# Side-chain swaps on a minibinder for a cyanobacterial DUF1997 protein

An arginine stands among leucines on a helix of the target, a DUF1997 domain-containing protein from Cyanophyceae, placing a positive charge beside a greasy surface. A 68-residue minibinder with two helices is modelled against this site.

Target sequence: MQSDILNPMQTSIDGDREASTSVACEPMWFQTHFVGCMEMYADVETVAAYFDVHQGWFRRCAHPMQADALGENGYALTIGRFGALGYEVEPKIGLNLLPQQNRVYLIETIAVPDYVPPGYDVEFKAAQELIEIPADYSNIKLRHTEDLPPTMTRVEWNLDLKVGVCFPKFIHALPLPLVQRTGDRLLAQIVKQVSRRLTYKVQEDFHSTIGRDRLELFKKKRAKSSNSDLCRQCSGSNGTGEEIPEDLETP

Starting binder sequence: MSKKKKKKKKKLALSILKSLIKFFLRLAKSIMESFGGSDDEDEKEMEELLKEFVKEVEKEIDEYFKKN

Predicted starting complex, target first:
Amino acid sequence: MQSDILNPMQTSIDGDREASTSVACEPMWFQTHFVGCMEMYADVETVAAYFDVHQGWFRRCAHPMQADALGENGYALTIGRFGALGYEVEPKIGLNLLPQQNRVYLIETIAVPDYVPPGYDVEFKAAQELIEIPADYSNIKLRHTEDLPPTMTRVEWNLDLKVGVCFPKFIHALPLPLVQRTGDRLLAQIVKQVSRRLTYKVQEDFHSTIGRDRLELFKKKRAKSSNSDLCRQCSGSNGTGEEIPEDLETP
Amino acid sequence: MSKKKKKKKKKLALSILKSLIKFFLRLAKSIMESFGGSDDEDEKEMEELLKEFVKEVEKEIDEYFKKN
């Protein structure tokens, strides 16, 4: 859990946009930091075994996004196909899922071979930690307690996402601090919504792999929680102060 | 310094920014739909937040061009 042990993402090296370019583009960088959690109704060893074999769960949970293997631990995700202004774009992001160390899983961006991002750049780092906690079945009148595990796993993660966008030059006719704040807040909302959906998909996939009874337990616990907020207590424990909308106040 | 010139720049800035916000809104909706369907409540929250951003942006642009 030493968050600063590997703070190696001071690299400002991008492969083909700034190194030796025939196109001089100064991207505008937007960023967000997100902290989330999810609960898995199994002991930590069972949950670790699931996450260790990312070849199994990653592609299933990324569906319908296409996920192509990049070497042993990497994937190229095709985000989708979008038509806009007579053009079709198919954004891709490369992710490397590093082998765990002491119940911590790291994810970082890597280059996608033979792909040149059209007008954007992405830097992504995430850390996921598995924490074994006492199981809490108090709100659920389910099955025999002898069949339920005495512990469960709390998965806590955080991520830092930076997206560099090359806007047309006329963007500079706008108040750039406003563009910056708007972009940062839009990125944060997108990350929040994507994270919630991905969390559900991973939880559903995990519990389906260990058994129908455990999947039913998960779904019942989710139905009794707020539909949009399974780990409301976890989500409330931010390490920053960026949830306060004071950034919208002008100087 | 011309009032016509200032109003023309303001109209252009507003148009550009609204187009960008609409584009990002469509992108966000597409991403959310890709991850397994519609949570209409979350999508409404996102749209309301973006509408608030547009209002704030319009207010700040109005103030910027008033001073200049």
């Amino acid at each position: 859990m030493q968050s600063d042990i590997l703070n190696p993402m001071q690299t400002s090296i991008d492969g083909d946009r700034e190194a030796s370019t025939s196109v001089a583009c100064e991207p505008m960088w937007f960023q967000t930091h997100f902290v989330g959690c999810m609960e898995m109704y199994a002991d930590v060893e069972t949950v670790a075994a699931y996450f260790d074999v990312h070849q199994g769960w990653f592609r299933r949970c990324a569906h319908p996004m296409q996920a192509d293997a990049l070497g042993e631990n990497g994937y190229a995700l095709t985000i989708g196909r979008f038509g806009a202004l007579g053009y079709e774009v198919e954004p891709k992001i490369g992710l490397n899922l590093l082998p765990q160390q002491n119940r911590v899983y790291l994810i970082e961006t890597i280059a996608v071979p033979d792909y040149v991002p059209p007008g954007y750049d992405v830097e992504f780092k995430a850390a996921q930690e598995l924490i074994e906690i006492p199981a809490d079945y108090s709100n659920i009148k389910l099955r025999h307690t002898e069949d339920l595990p005495p512990t469960m796993t709390r998965v806590e993660w955080n991520l830092d996402l930076k997206v560099g966008v090359c806007f047309p030059k006329f963007i500079h006719a706008l108040p750039l601090p406003l563009v910056q704040r708007t972009g940062d807040r839009l990125l944060a909302q997108i990350v929040k919504q994507v994270s919630r959906r991905l969390t559900y998909k991973v939880q559903e996939d995990f519990h389906s792999t260990i058994g129908r009874d455990r999947l039913e337990l998960f779904k019942k616990k989710r139905a009794k929680s707020s539909n949009s907020d399974l780990c409301r207590q976890c989500s409330g424990s931010n390490g920053t102060g960026e949830e306060i909308p004071e950034d919208l106040e002008t100087p | 310094m011309s009032k016509k010139k200032k109003k023309k720049k303001k109209k252009l800035a507003l148009s550009i920014l609204k187009s960008l916000i609409k584009f990002f809104l469509r992108l966000a909706k597409s991403i959310m739909e890709s991850f397994g369907g519609s949570d209409d409540e979350d999508e409404k929250e996102m749209e309301e937040l973006l509408k608030e951003f547009v209002k704030e942006v319009e207010k700040e642009i109005d103030e910027y061009f008033k001073k200049n």

That arginine is the target's R185. All structures and changes in binding here come from calculation, and none from experiment. A script chooses the swaps, and each variant is built on and compared with the incumbent, the best design so far. Swapped residues always belong to the binder, and the partners they touch to the target.

## 1. S34→E and E60→A

S34, in the first helix, grazes the target's H63, P64, M65 and I79. E60, in the second, touches L178 and forms a salt bridge with R181. What happens with glutamate at 34 and alanine at 60?

Result: The pair is predicted to weaken binding. The model cannot place this variant reliably, so its contacts are unknown. Removing a salt-bridging acid is one possible cause.

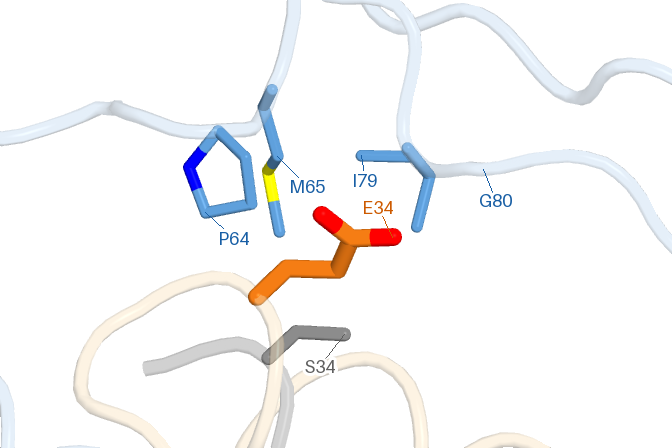
S34→E near the target's P64, M65 and I79, with the old side chain gray, the new one orange and target residues blue. These views use one predicted model apiece and draw its polar contacts as dashes; only those that persist from model to model count as bonds in the text.

## 2. S30→P, E60→D and I61→V

S30 lies against F82, E60 meets L178 and R181, and I61 touches L178. How do a proline and two shorter side chains fare?

Result: The set is expected to enhance affinity greatly and becomes the incumbent. P30 keeps F82 and V61 keeps L178, while D60 forms salt bridges with both R181 and R185. The added charge pairing may help, though this variant cannot apportion the credit.

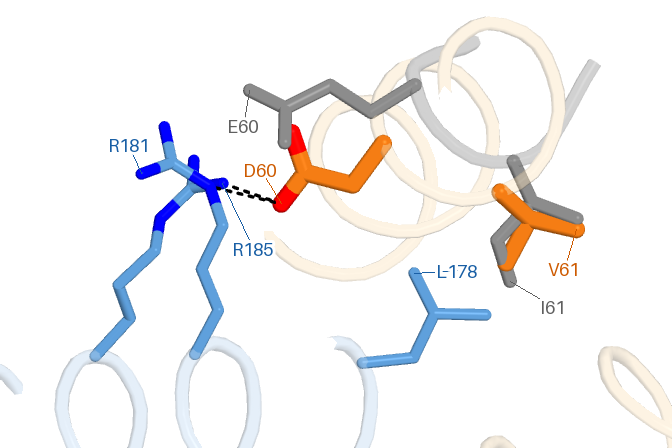
E60→D and I61→V beside the target's L178, R181 and R185, with the old binder overlaid on the new pose.

## 3. M32→Y, E56→W and V61→M

M32 rests against Q193 and R197, E56 pairs with R185, and V61 touches L178. What does extra bulk do?

Result: The calculation strongly disfavors it. Y32 and M61 keep the same partners. W56 touches R185 and I244 but cannot form the salt bridge, and the binder's L25 loses I190. Lost charge pairing or crowding could be responsible.

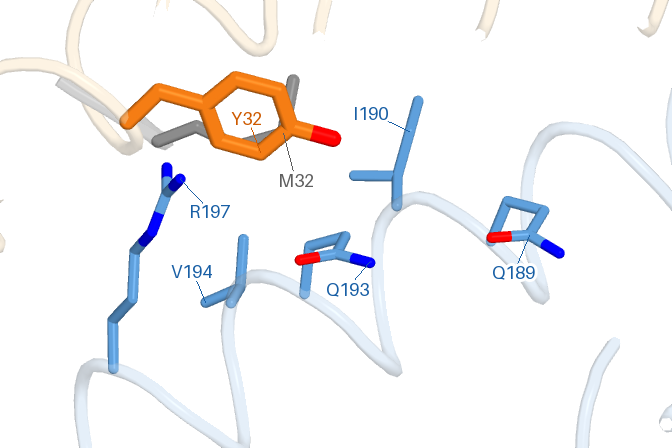
M32→Y among the target's Q189, I190, Q193, V194 and R197.

## 4. F53→E

F53, in the second helix, covers T182, R185 and L186. What follows when an acid replaces the ring?

Result: The swap is computed to be favorable and is carried forward. E53 still touches L186 and adds a salt bridge to R185. Glutamate probably suits this border because its carbon stem can meet the leucine while its tip pairs with the arginine.

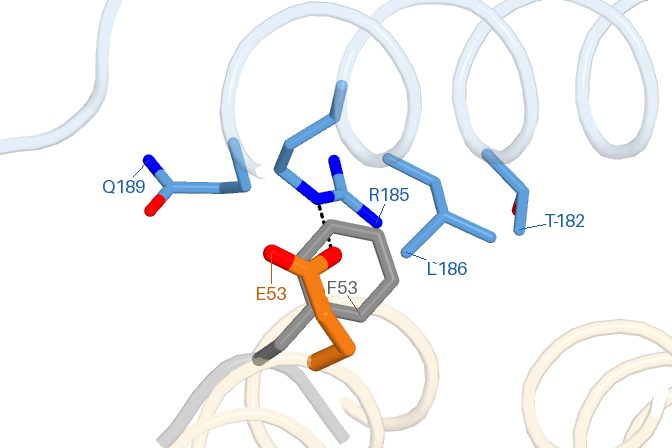
F53→E beside the target's T182, R185, L186 and Q189.

## 5. L17→A

L17, in the first helix, nestles among L174, L178, V179 and T182. How does alanine compare?

Result: It is expected to reduce affinity. A17 only brushes L174, so a methyl group seems too short to fill this largely hydrophobic patch.

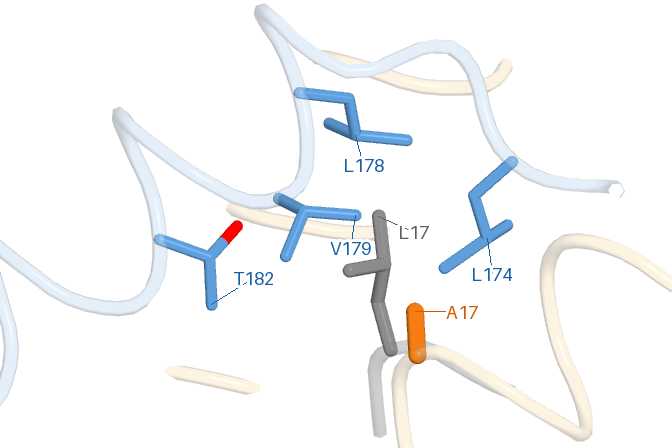
L17→A facing the target's L174, L178, V179 and T182.

## 6. L17→T, F24→Y and R26→A

L17 occupies that same patch, F24 meets V165, F167 and L186, and R26 skims F82. What comes of two new hydroxyl groups and a trimmed arginine?

Result: The combination is predicted to be very damaging. T17 retains only T182, Y24 loses V165, and A26 makes no lasting contact. Thinner hydrophobic packing is a likely cause, though no single swap can be blamed.

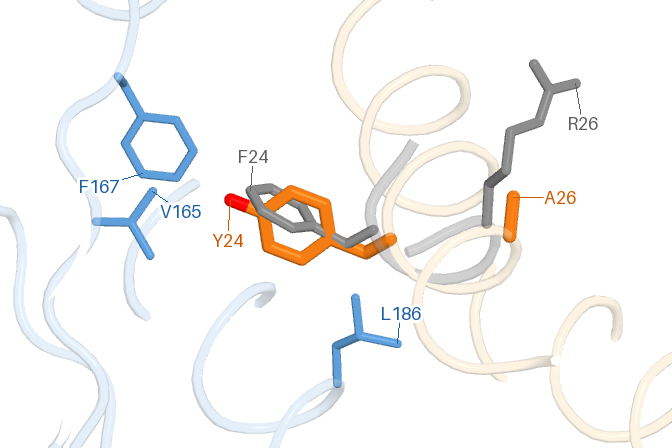
F24→Y and R26→A, with the target's V165, F167 and L186.

## 7. L20→F and M32→L

L20 touches I171, while M32 meets I190, Q193 and R197. What do phenylalanine and leucine do in these first-helix positions?

Result: Together they are predicted to strengthen binding, giving a new incumbent. F20 trades I171 for F167, V179, T182 and G183. L32 contacts Q193, V194 and R197, with a backbone hydrogen bond to R197. The ring plausibly fills space left by the target's glycine, but either swap could supply the gain.

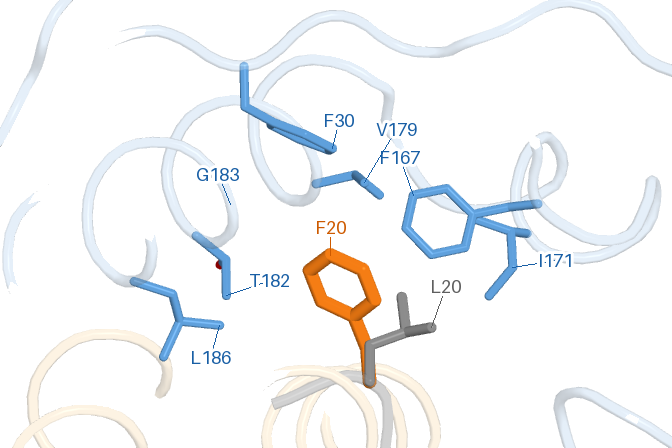
L20→F among the target's F167, I171, V179, T182 and G183.

## 8. F24→W and D62→N

F24 now sits against G183, L186 and L187, while D62 has no lasting partner. How do a larger ring and a neutral amide fare?

Result: The pair is computed to be unfavorable. W24 keeps L186 and reaches the target's F30 but leaves G183 and L187. N62 stays out of contact, so poor fit of the larger ring is the likelier explanation.

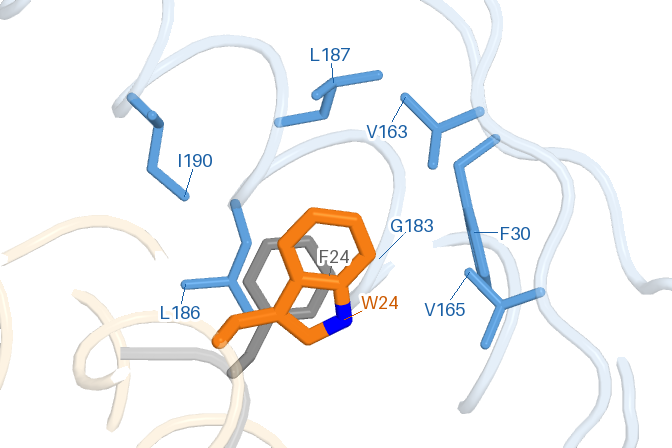
F24→W near the target's F30, G183, L186 and L187.

## 9. D60→E

D60 leans against R181 and forms salt bridges with R181 and R185. What does lengthening it by one carbon do?

Result: The longer acid is disfavored by the calculation. E60 keeps both bridges but loses the close packing with R181. Aspartate may fit more snugly, which suggests it contributed to the gain in variant 2.

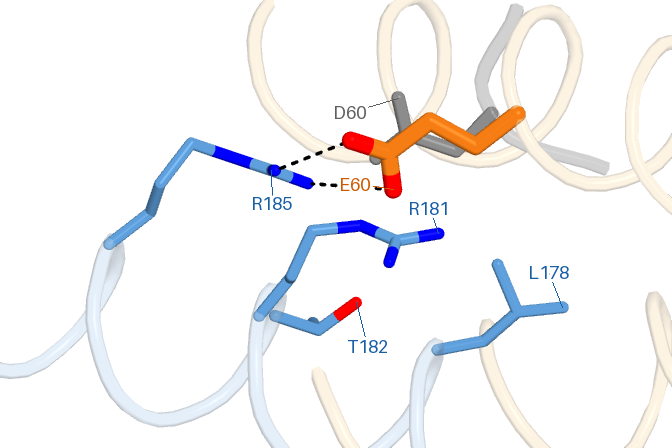
D60→E beside the target's L178, R181 and R185.

## 10. A28→E, P30→L and L49→P

A28 touches I190, P30 touches F82, and L49 touches Q189. What happens when all three change?

Result: Binding is predicted to weaken sharply. E28 adds a hydrogen bond to Q189 and L30 keeps F82, but P49 hardly reaches Q189. The binder's L17, F23 and F24 lose L174, F167 and L187, respectively. A charge beside I190 or a proline within the second helix may disturb the fit.

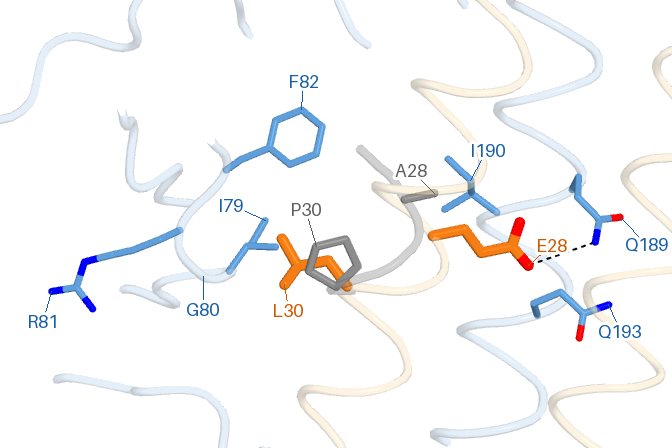
A28→E and P30→L near the target's F82, Q189, I190 and Q193.

## 11. K22→D

K22, in the first helix, has no persistent target partner. What does reversing its charge do?

Result: The reversal is expected to reduce affinity. D22 also lacks a partner, so the contacts offer no explanation. Aspartate's low helix propensity might play a part.

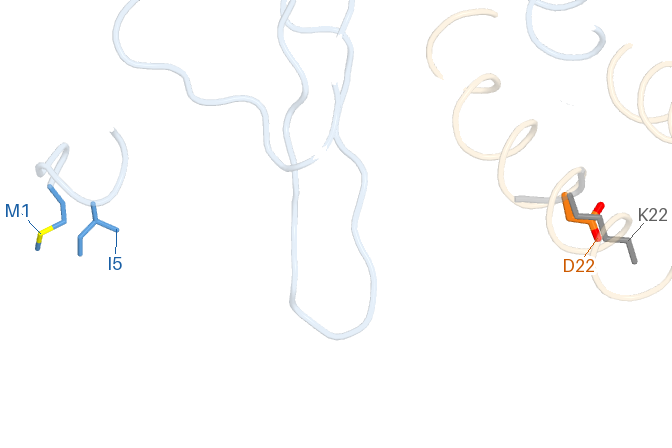
K22→D, with the target's M1 and I5.

## 12. L25→P

L25, midway along the first helix, rests against L186. How does proline fare here?

Result: It is predicted to be damaging. P25 makes no stable contact, the binder shifts, and its F20 loses F167 and V179. Proline lacks a backbone amide hydrogen and may distort the helix as well as removing the leucine's packing.

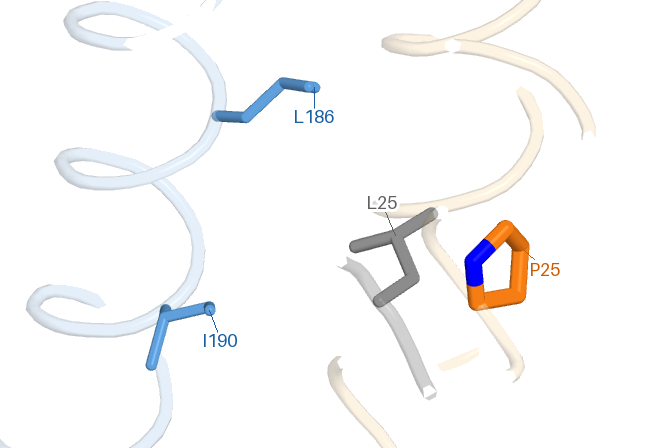
L25→P beside the target's L186 and I190.

## 13. P30→A

P30 lies against F82. What changes with alanine, usually a good helix former?

Result: The calculation disfavors alanine. A30 still touches F82, but the binder's F20, F23 and F24 lose V179, F167 and L187, respectively. Every residue tried at 30 reaches F82, so proline's advantage may lie in how it shapes the helix and positions these rings.

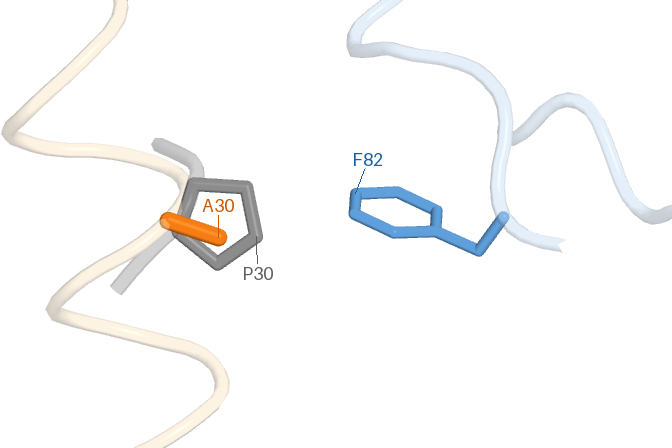
P30→A next to the target's F82.

## 14. L17→Q, I31→V and E56→Q

L17 contacts L174 and L178, I31 contacts I79, and E56 contacts R185. What do two amides and a valine bring?

Result: The set is computed to be unfavorable. All three keep their partners, and Q17 adds hydrogen bonds to T182 and the backbone of L178. Those bonds may not repay burying a polar group, although the other swaps could also matter.

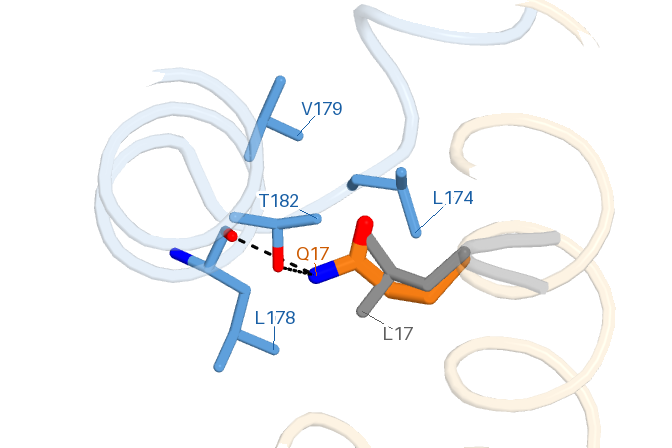
L17→Q among the target's L174, L178, V179 and T182.

## 15. E53→T

E53 touches T182, R185 and L186, forming a salt bridge with the arginine. How does threonine compare?

Result: Affinity is expected to fall. T53 retains only L186, although the binder's E56 picks up a bridge to R185. Since glutamate outperforms both phenylalanine and threonine, a negative charge here seems valuable.

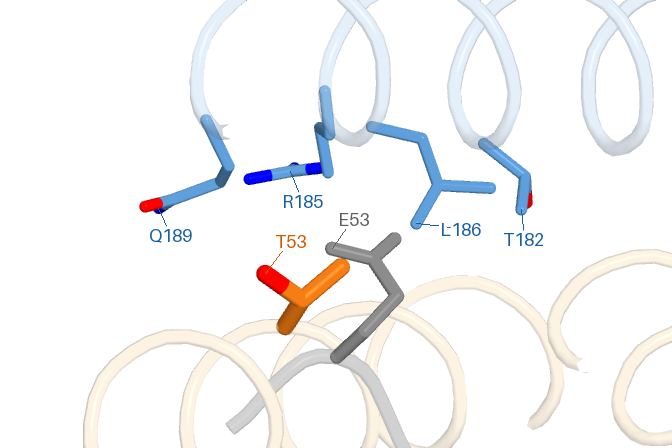
E53→T beside the target's T182, R185 and L186.

## 16. L32→W, F35→P and L49→F

L32 meets Q193, V194 and R197, and L49 meets Q189. F35 nests among the target's M65, V194, R197, L198 and K201. What follows from two new aromatics and a proline?

Result: The set is predicted to be highly damaging, and the pose moves. F49 adds R185 and L186, but W32 keeps only its backbone hydrogen bond, and P35 just skims R197 and K201. Lost packing at 32 and 35 is a plausible cause.

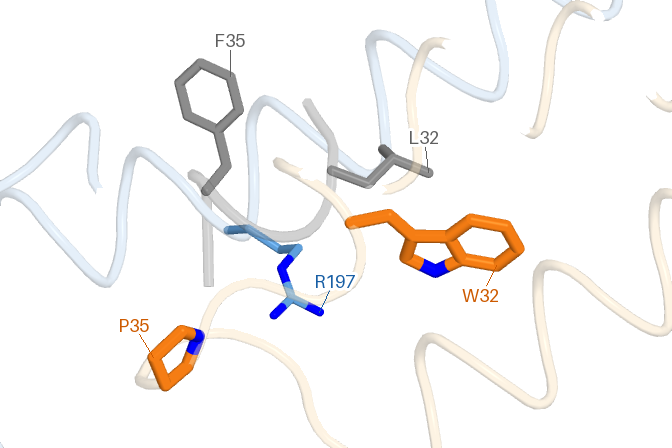
F35→P and L32→W near the target's R197, with the old binder overlaid on the new pose.

## What this target wants from a binder

The best design is variant 7, carrying L20→F, S30→P, M32→L, F53→E, E60→D and I61→V. Its interface is modelled with confidence, and it is predicted to bind far better than the start.

Final binder sequence: MSKKKKKKKKKLALSILKSFIKFFLRLAKPILESFGGSDDEDEKEMEELLKEEVKEVEKDVDEYFKKN

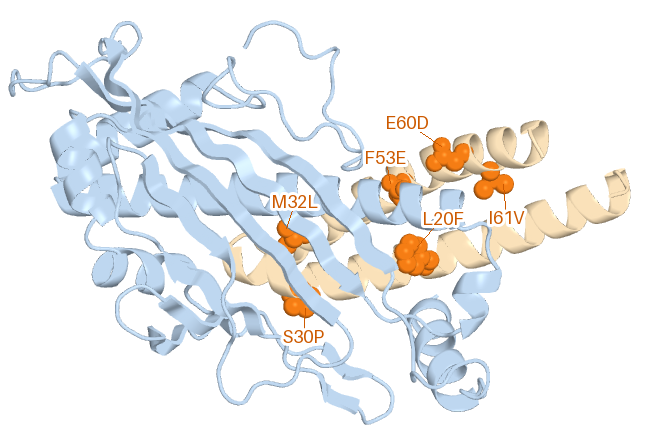
The final complex, with the target pale blue, the binder pale orange and side chains that differ from the start as orange spheres.

The predictions favor a hydrophobic face on the first helix: leucine at 17 against L174 and L178, phenylalanines at 20 and 24 around G183, leucine at 25 against L186, and L32 and F35 near V194 and R197. Proline is preferred at 30, beside F82. Support for 20, 24, 32 and 35 comes only from combined swaps.

On the second helix, they favor well-placed acids: glutamate at 53 for R185, and aspartate at 60 for R181 and R185.

They argue against alanine at 17, aspartate at 22, proline at 25 and neutral residues at 53. More tentatively, they discourage polar residues at 17, larger rings at 24, aromatics at 32, and proline at 35 or 49.